# Reading the interface between a minibinder and a chemotaxis protein

The target is a chemotaxis protein from Aurantimonadaceae, or possibly one domain of it: MTTLPLSNLMHTLAEELRSLAVTAEEMHHLVCHEHLSRDSDYVRAVQRIDHTTQLLDNLSTFVAAIGEQTAEGWDVTIGPALNTVRLEELRRRLHTEASETFATGDDGGDLELFG

The starting design is a minibinder of 75 residues: SREEYKRLLIEFINLAQKLLNATKYDKKKSEEAAADGEVSGDTRKVAKVIIKKLQKLIDLIEELMGHFKKRLRKA

The predicted pose of the binder on its target:
């Protein structure tokens, strides 16, 4: 069973949320009404919204599952939480961080992002 | 550390709030399009679908923010 330091898991979650913020900006451009009159732009907008919704649903469920484990400890067993994630690419990213976190967090340096 | 954990929870809440604000703005613009007498009936129908999907997304963002806020209170 894979375990992580909680801080490394939280850095991975922050990266996923930042990626969703970028996706939200793309979603905004697609849902402009000038673009909605074209069938291909409409399909793309719907697909982007649906994918973002699925990512958020999976992240919310994952965070809830992690929260049940973290009342005291700073290491998290993520296997059960990973089982709640249905989007394969998200699960793979979360799993990859779990496999590598005890070595290095290449994106997980100090967080200077509150600017 | 506990302080780093709290900082990350605050970052999550701030990121989720930014996403929520952007999504609410897009929903508002889609509502304006659905109510606009100058848009075509097809555009109005599309706007109504987008509104429903964005509302579901808003609900999920608020749920996720709730999870982060609960964890921050317990930290």
């Amino acid at each position: 069973m894979t375990t992580l330091p909680l801080s490394n898991l939280m850095h991975t979650l922050a990266e996923e949320l930042r990626s969703l913020a970028v996706t939200a900006e793309e979603m905004h451009h697609l849902v402009c009404h000038e673009h909605l009159s074209r069938d291909s732009d409409y399909v793309r907008a719907v697909q982007r919204i649906d994918h973002t919704t699925q990512l958020l649903d999976n992240l919310s469920t994952f965070v809830a599952a992690i929260g049940e484990q973290t009342a005291e400890g700073w290491d998290v067993t993520i296997g059960p939480a990973l089982n709640t994630v249905r989007l394969e690419e998200l699960r793979r990213r979360l799993h990859t961080e779990a496999s590598e976190t005890f070595a290095t967090g290449d994106d997980g340096g100090d967080l200077e992002l509150f600017g | 550390s506990r302080e780093e954990y709290k900082r990350l929870l605050i970052e999550f809440i701030n990121l989720a709030q930014k996403l929520l604000n952007a999504t609410k703005y897009d929903k508002k613009k889609s509502e304006e399009a659905a109510a606009d007498g100058e848009v075509s009936g097809d555009t109005r129908k599309v706007a109504k679908v987008i509104i429903k999907k964005l509302q579901k997304l808003i609900d999920l963002i608020e749920e996720l923010m709730g999870h982060f806020k609960k964890r921050l209170r317990k930290a």

The site is mostly helical. The binder's first helix runs along the target from Leu6 to His28, while its second follows the stretch from Leu36 to Thr70. The target offers hydrophobic side chains such as Met10, Leu17, Ile49 and Leu56, interspersed with polar ones such as Arg18, Asp50 and Ser60.

However plausible they look, all the structures and binding effects here are computed, not measured. Each mutant is made from, and compared with, the best design so far, which we call the current lead.

## The binder's N-terminus and the middle of its second helix

Does Arg2Met impair binding to the target? Yes, binding is predicted to suffer, so the starting design remains the current lead. The binder's Arg2 only grazes the target's Trp74, and the mutant cannot be placed on the target with confidence. So faint a contact does not explain the loss.

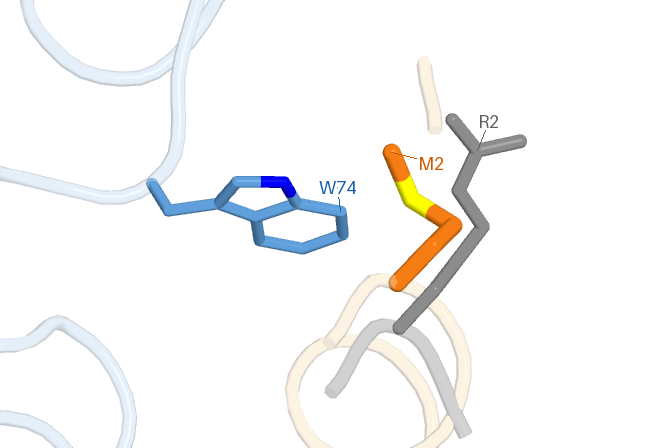
Arg2Met beside the target's Trp74, with the old side chain in gray, the new one in orange and the target in blue. Only one of the repeated predictions is pictured each time, with dashes for its possible hydrogen bonds; the discussion ignores those that don't recur across predictions.

Judge the Leu57Asn mutant: does binding drop? No, predicted binding climbs, and this becomes the current lead. In the binder's second helix, Leu57 rests against the target's Met27, Thr52, Thr53 and Leu56. Asparagine keeps Thr53 and Leu56 as neighbours and adds hydrogen bonds to Thr53 and the backbone of Ile49, while packing shifts a little elsewhere. An amide at an interface needs partners to replace the water it sheds, and here it appears to find them.

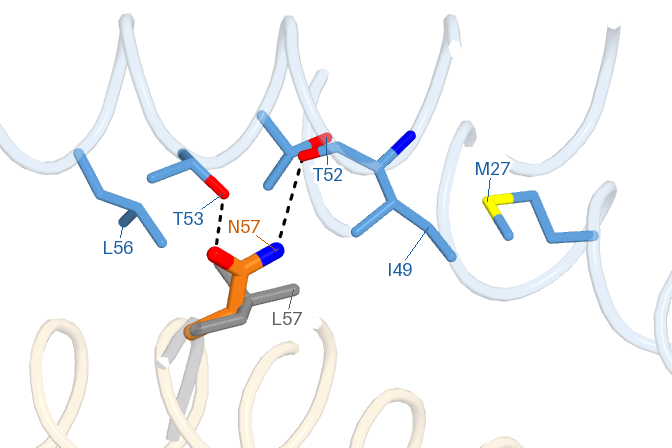
Leu57Asn among the target's Met27, Ile49, Thr52, Thr53 and Leu56.

## Around the target's His28, Met10 and Gly67

How would you characterise the impact of Asp26Gln on the bound state? Its modelled stability is about the same, and the substitution is not kept. Asp26, late in the binder's first helix, hydrogen-bonds to the target's His28 and touches Val31. The longer glutamine does likewise, and also reaches Met27 and bonds to the backbone of Ala24. The cost of ordering a more flexible side chain may cancel those additions.

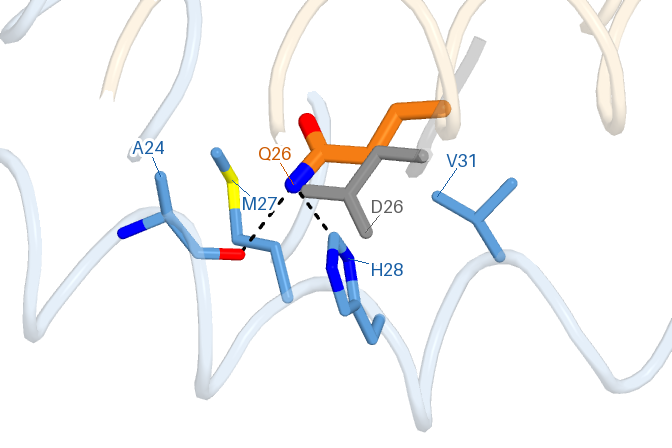
Asp26Gln with the target's Ala24, Met27, His28 and Val31.

Would you expect Leu9Ile to hold the target more firmly than the current lead does? The prediction is about as firmly, so leucine stays. The binder's Leu9 leans on the target's Met10, whereas isoleucine finds no lasting partner. Elsewhere, the binder's Arg2 settles against the target's Trp74. The contact made by position 9 seems to contribute little.

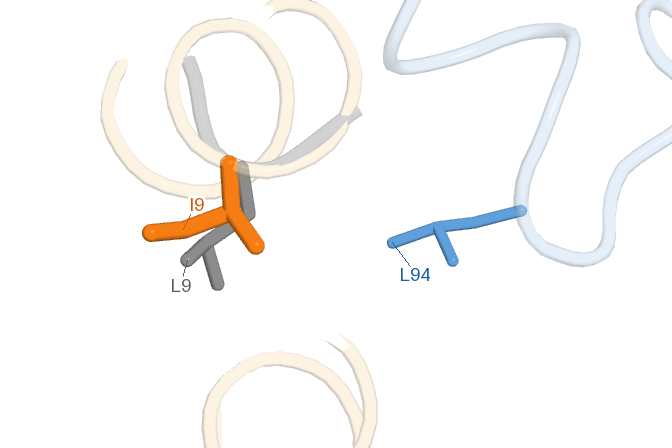
Leu9Ile, with the old binder laid onto the new pose and the target's Leu94 drawn.

Does Arg71Met impair binding? No, computed binding is left intact, and the current lead stands. Near the end of the binder's second helix, Arg71 lies against the target's Gly67 and hydrogen-bonds to its backbone. Methionine keeps the touch but cannot make the bond, which suggests that this bond is worth little.

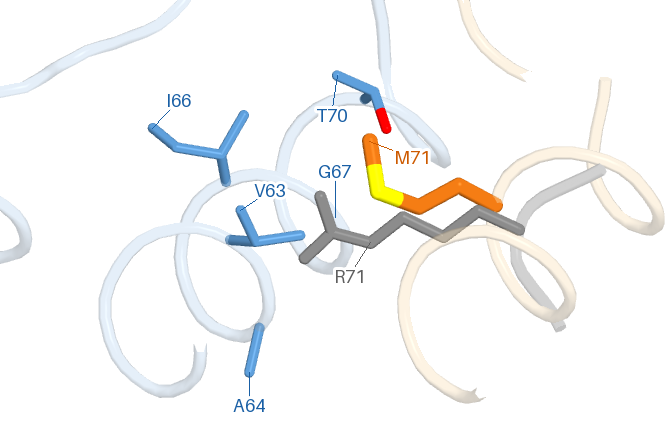
Arg71Met near the target's Val63, Ile66, Gly67 and Thr70.

## Along the binder's first helix

Judge Phe12Tyr: does binding to the target fall? No, it is predicted to hold steady, and tyrosine is not carried forward. The binder's Phe12 sits against the target's Met10, Leu13 and Ala14. Tyrosine keeps these, reaches Leu17 and hydrogen-bonds to the backbone of Met10, while the binder's Leu9 loses touch with that methionine. The new bond may only repay the cost of taking a hydroxyl out of water.

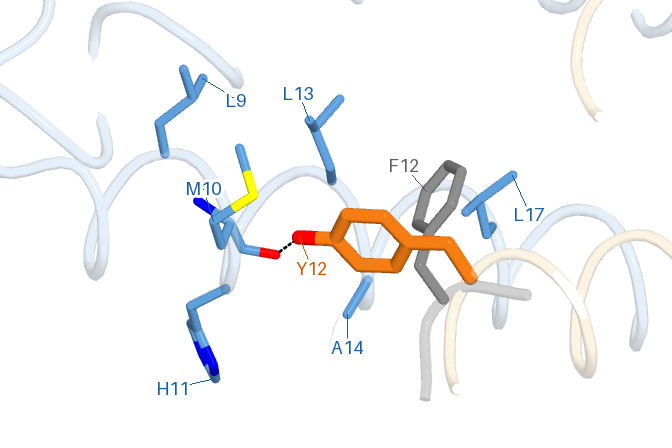
Phe12Tyr against the target's Met10, Leu13, Ala14 and Leu17.

What does Ser30Glu do to the bound state? It is predicted to destabilise it greatly, so serine stays. The binder's Ser30 just brushes the target's Val31, and the mutant yields no trustworthy model of the complex. A longer, charged side chain might fit badly beside that hydrophobic residue, or might disturb the binder itself, but both ideas are conjecture.

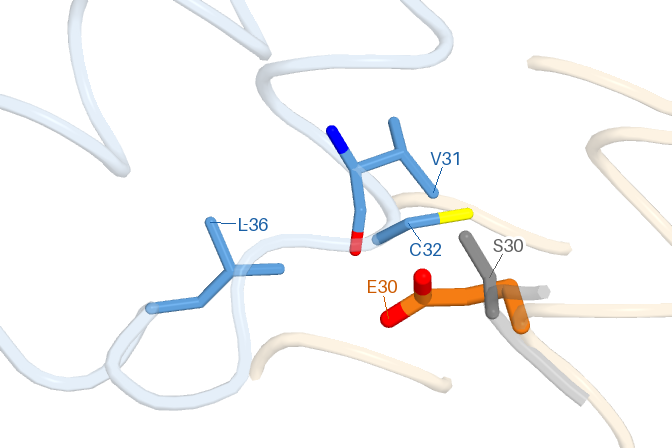
Ser30Glu near the target's Val31, Cys32 and Leu36.

I'm curious what you make of Phe12Leu: is the target bound more firmly than by the current lead? Yes, far more firmly in the prediction, and Leu12 joins Asn57 in the current lead. Leucine covers the same target residues as phenylalanine, Met10, Leu13 and Ala14, and in this model also meets Leu17. Elsewhere, the binder's Lys56 parts from the target's Thr53.

Tyrosine reaches Leu17 too, without benefit, so that contact alone cannot be the explanation. More likely, a smaller aliphatic side chain fits this hydrophobic helix face better than either aromatic ring.

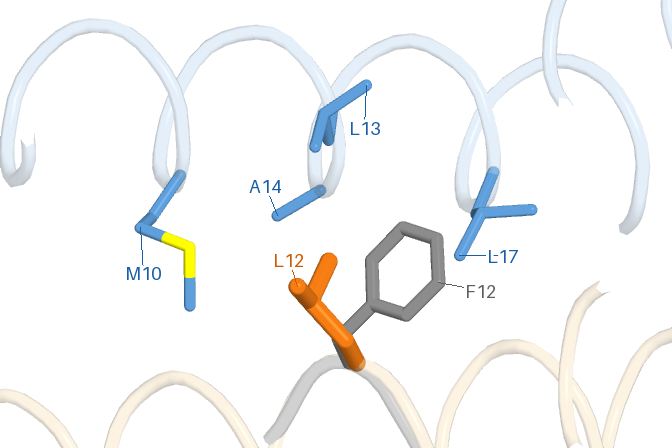
Phe12Leu against the target's Met10, Leu13, Ala14 and Leu17.

## The two ends of the binder's second helix

Does Val46Arg impair binding? No, it improves predicted binding, and Arg46 is carried forward in the current lead. Early in the second helix, Val46 makes nonpolar contact with the target's Leu36 and Tyr42. Arginine still lies along Tyr42, but also hydrogen-bonds to the backbones of Leu36 and Ser37 and forms a salt bridge with Asp39. Its long stem probably preserves some of valine's packing while delivering a positive charge to partners that valine cannot use.

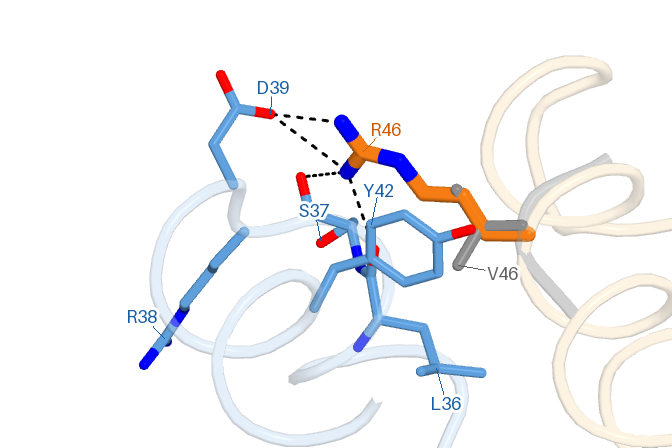
Val46Arg with the target's Leu36, Ser37, Asp39 and Tyr42.

Now judge Arg71Ala: does binding drop? No, it holds steady in the calculation, and the current lead is unchanged. In that design, the binder's Arg71 hydrogen-bonds to the backbones of the target's Val63 and Ile66, whereas alanine makes no persistent contact. At this edge of the site, water may serve those backbone groups just as well.

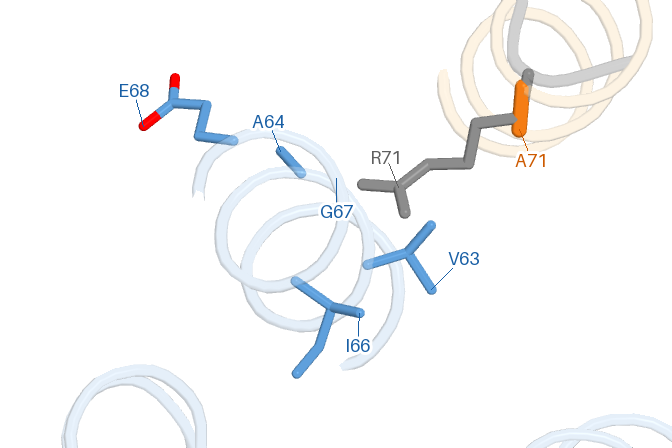
Arg71Ala near the target's Val63, Ile66, Gly67 and Glu68.

## Facing the target's Met10 and Trp74

How would you describe the effect of Leu9Met on the bound state? Its predicted stability is essentially unaltered, and leucine is retained. Both side chains reach from the binder's first helix to the target's Met10, so one hydrophobic residue appears simply to stand in for another.

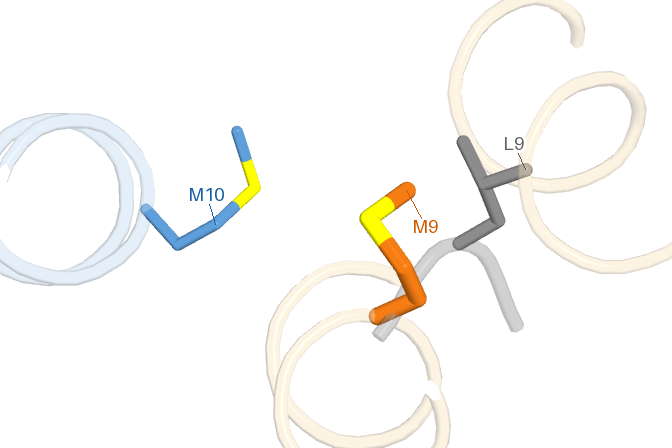
Leu9Met beside the target's Met10.

Does Ser1Ala, in your view, secure the target more firmly than the current lead does? No, the modelled grip is about the same, and serine stays. At the binder's very tip, Ser1 skims the target's Trp74, and alanine rests more fully against it. Chain ends tend to be mobile, which may be why the added contact counts for little.

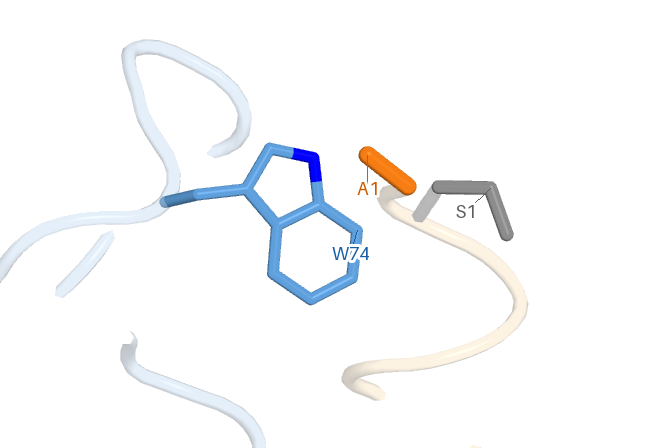
Ser1Ala beside the target's Trp74.

## The target's helix around Ala24

Is binding impaired by Asp26Val? No, it is predicted to remain intact, and the current lead stands. Here the binder's Asp26 touches the target's Met27 and hydrogen-bonds to both the side chain and the backbone of His28. Valine gives up those bonds and nestles against Met27, His28 and Val31, which the binder's Ile50 now meets as well. Nonpolar contact seems to make up for the lost bonds.

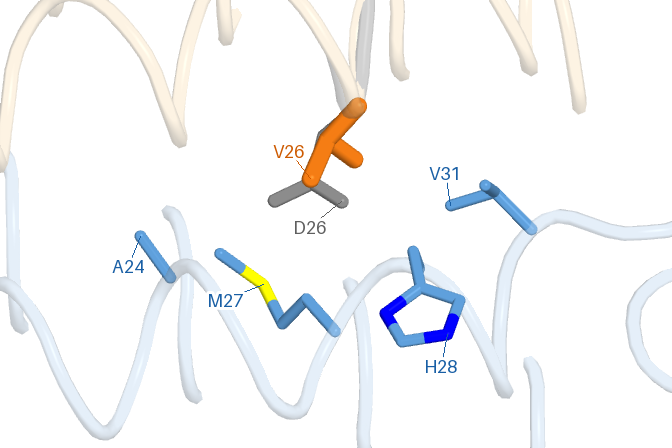
Asp26Val with the target's Ala24, Met27, His28 and Val31.

Weigh up Asp26Leu: does binding drop? No, computed binding stays level, and aspartate remains. Leucine trades the hydrogen bonds to the target's His28 for a nonpolar footprint across Ala24, Met27, His28 and Val31, while the binder's Ala22 loses its contact with Ala24. Charged, neutral polar and hydrophobic residues all fare alike at position 26, so this patch appears undemanding.

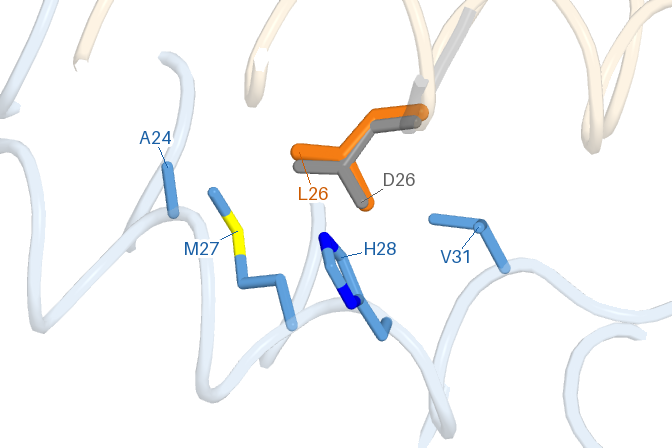
Asp26Leu with the target's Ala24, Met27, His28 and Val31.

How does the bound state respond to Ala22Ile? It is modelled as about equally stable, so the substitution is dropped. The binder's Ala22 touches only the target's Ala24, whereas isoleucine spreads to Ala21 and Glu25 too. One turn along, however, the binder's Asp26 loses its packing with the target's Met27 and His28 and its bond to the His28 backbone. Gain and loss may simply cancel.

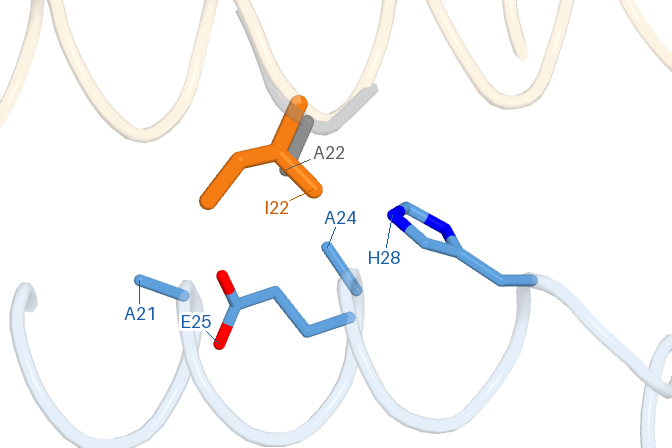
Ala22Ile facing the target's Ala21, Ala24, Glu25 and His28.

## The rim near the target's Thr70

What is your instinct on Tyr5Asn: does it leave the target bound more firmly than the current lead does? No, about as firmly by prediction, and tyrosine stays. Early in the binder's first helix, Tyr5 spans the target's Leu6, Met10, Thr70 and Trp74. Asparagine retains only Met10 and Trp74, while the binder's Leu8 picks up the target's His11. For all its reach, the ring looks dispensable.

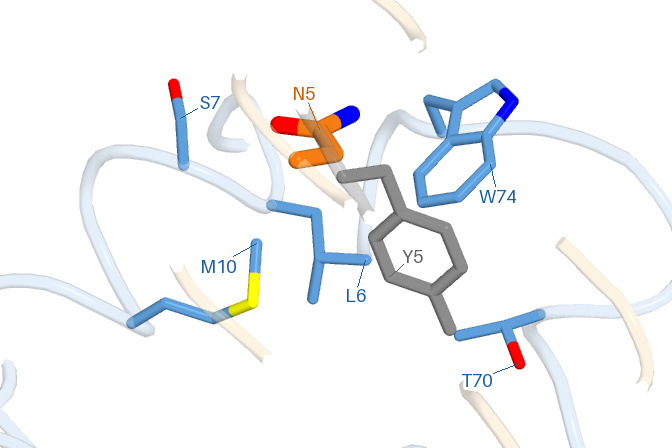
Tyr5Asn among the target's Leu6, Met10, Thr70 and Trp74.

Does Arg71Leu impair binding? No, predicted binding is preserved, and the current lead is kept. Leucine forfeits arginine's bonds to the backbones of the target's Val63 and Ile66 and only glances off Val63 and Gly67. Among other small shifts, the binder's Lys74 bonds to the Gly67 backbone. That might compensate, but since methionine and alanine are also tolerated, the simpler inference is that position 71 matters little.

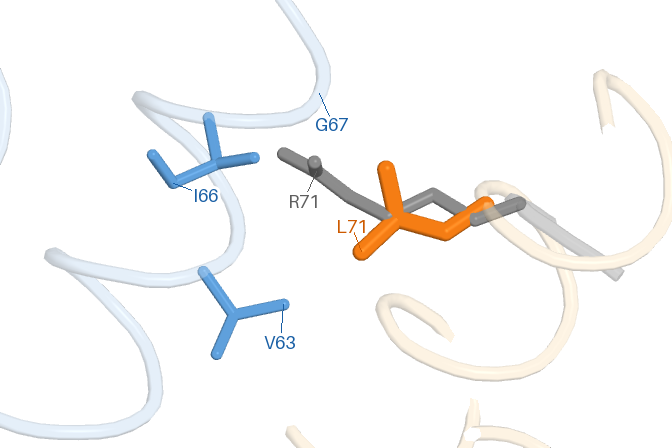
Arg71Leu, with the old binder laid onto the new pose, near the target's Val63, Ile66 and Gly67.

## The interface as a whole

The best design carries Phe12Leu, Val46Arg and Leu57Asn. It is predicted to bind far better than the starting design, and its interface is modelled with confidence.

Its sequence is: SREEYKRLLIELINLAQKLLNATKYDKKKSEEAAADGEVSGDTRKRAKVIIKKLQKNIDLIEELMGHFKKRLRKA

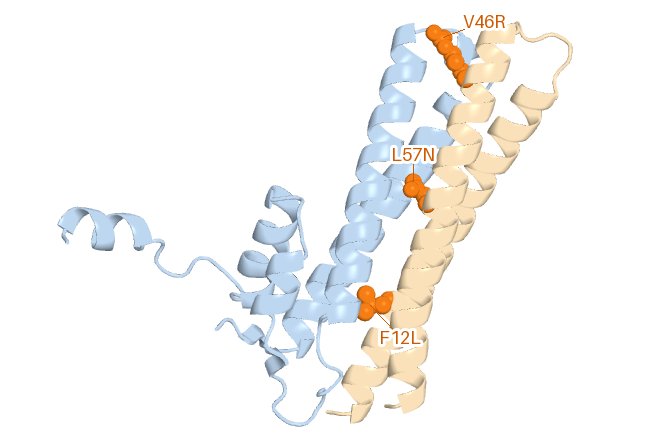
The whole final complex, with the target in pale blue, the binder in pale orange and the side chains that differ from the start as orange spheres.

So what does this target want from a binder? The predictions most strongly favor leucine over an aromatic ring at binder position 12, facing the target's Met10, Leu13 and Ala14. They also favor polar side chains where partners lie within reach: asparagine at 57 for the target's Thr53 and Ile49 backbone, and arginine at 46 for its Asp39 and the nearby backbone.

Around these, the model shows a hydrophobic face that includes the binder's Leu15, Leu19, Ile50, Leu60, Leu64 and Phe68. Salt bridges join the binder's Glu11 to the target's Arg18, its Lys53 to Asp50, and its Lys70 and Lys74 to Glu68. These positions are not varied here, so their importance is inferred from structure alone.

Binder positions 1, 5, 9, 22, 26 and 71 accept the substitutions tried with little predicted change, so extra contacts there are no assurance of a better design. The predictions favor keeping Arg2 and Ser30, avoiding methionine at position 2 and, above all, glutamate at position 30, even though the original residues scarcely meet the target.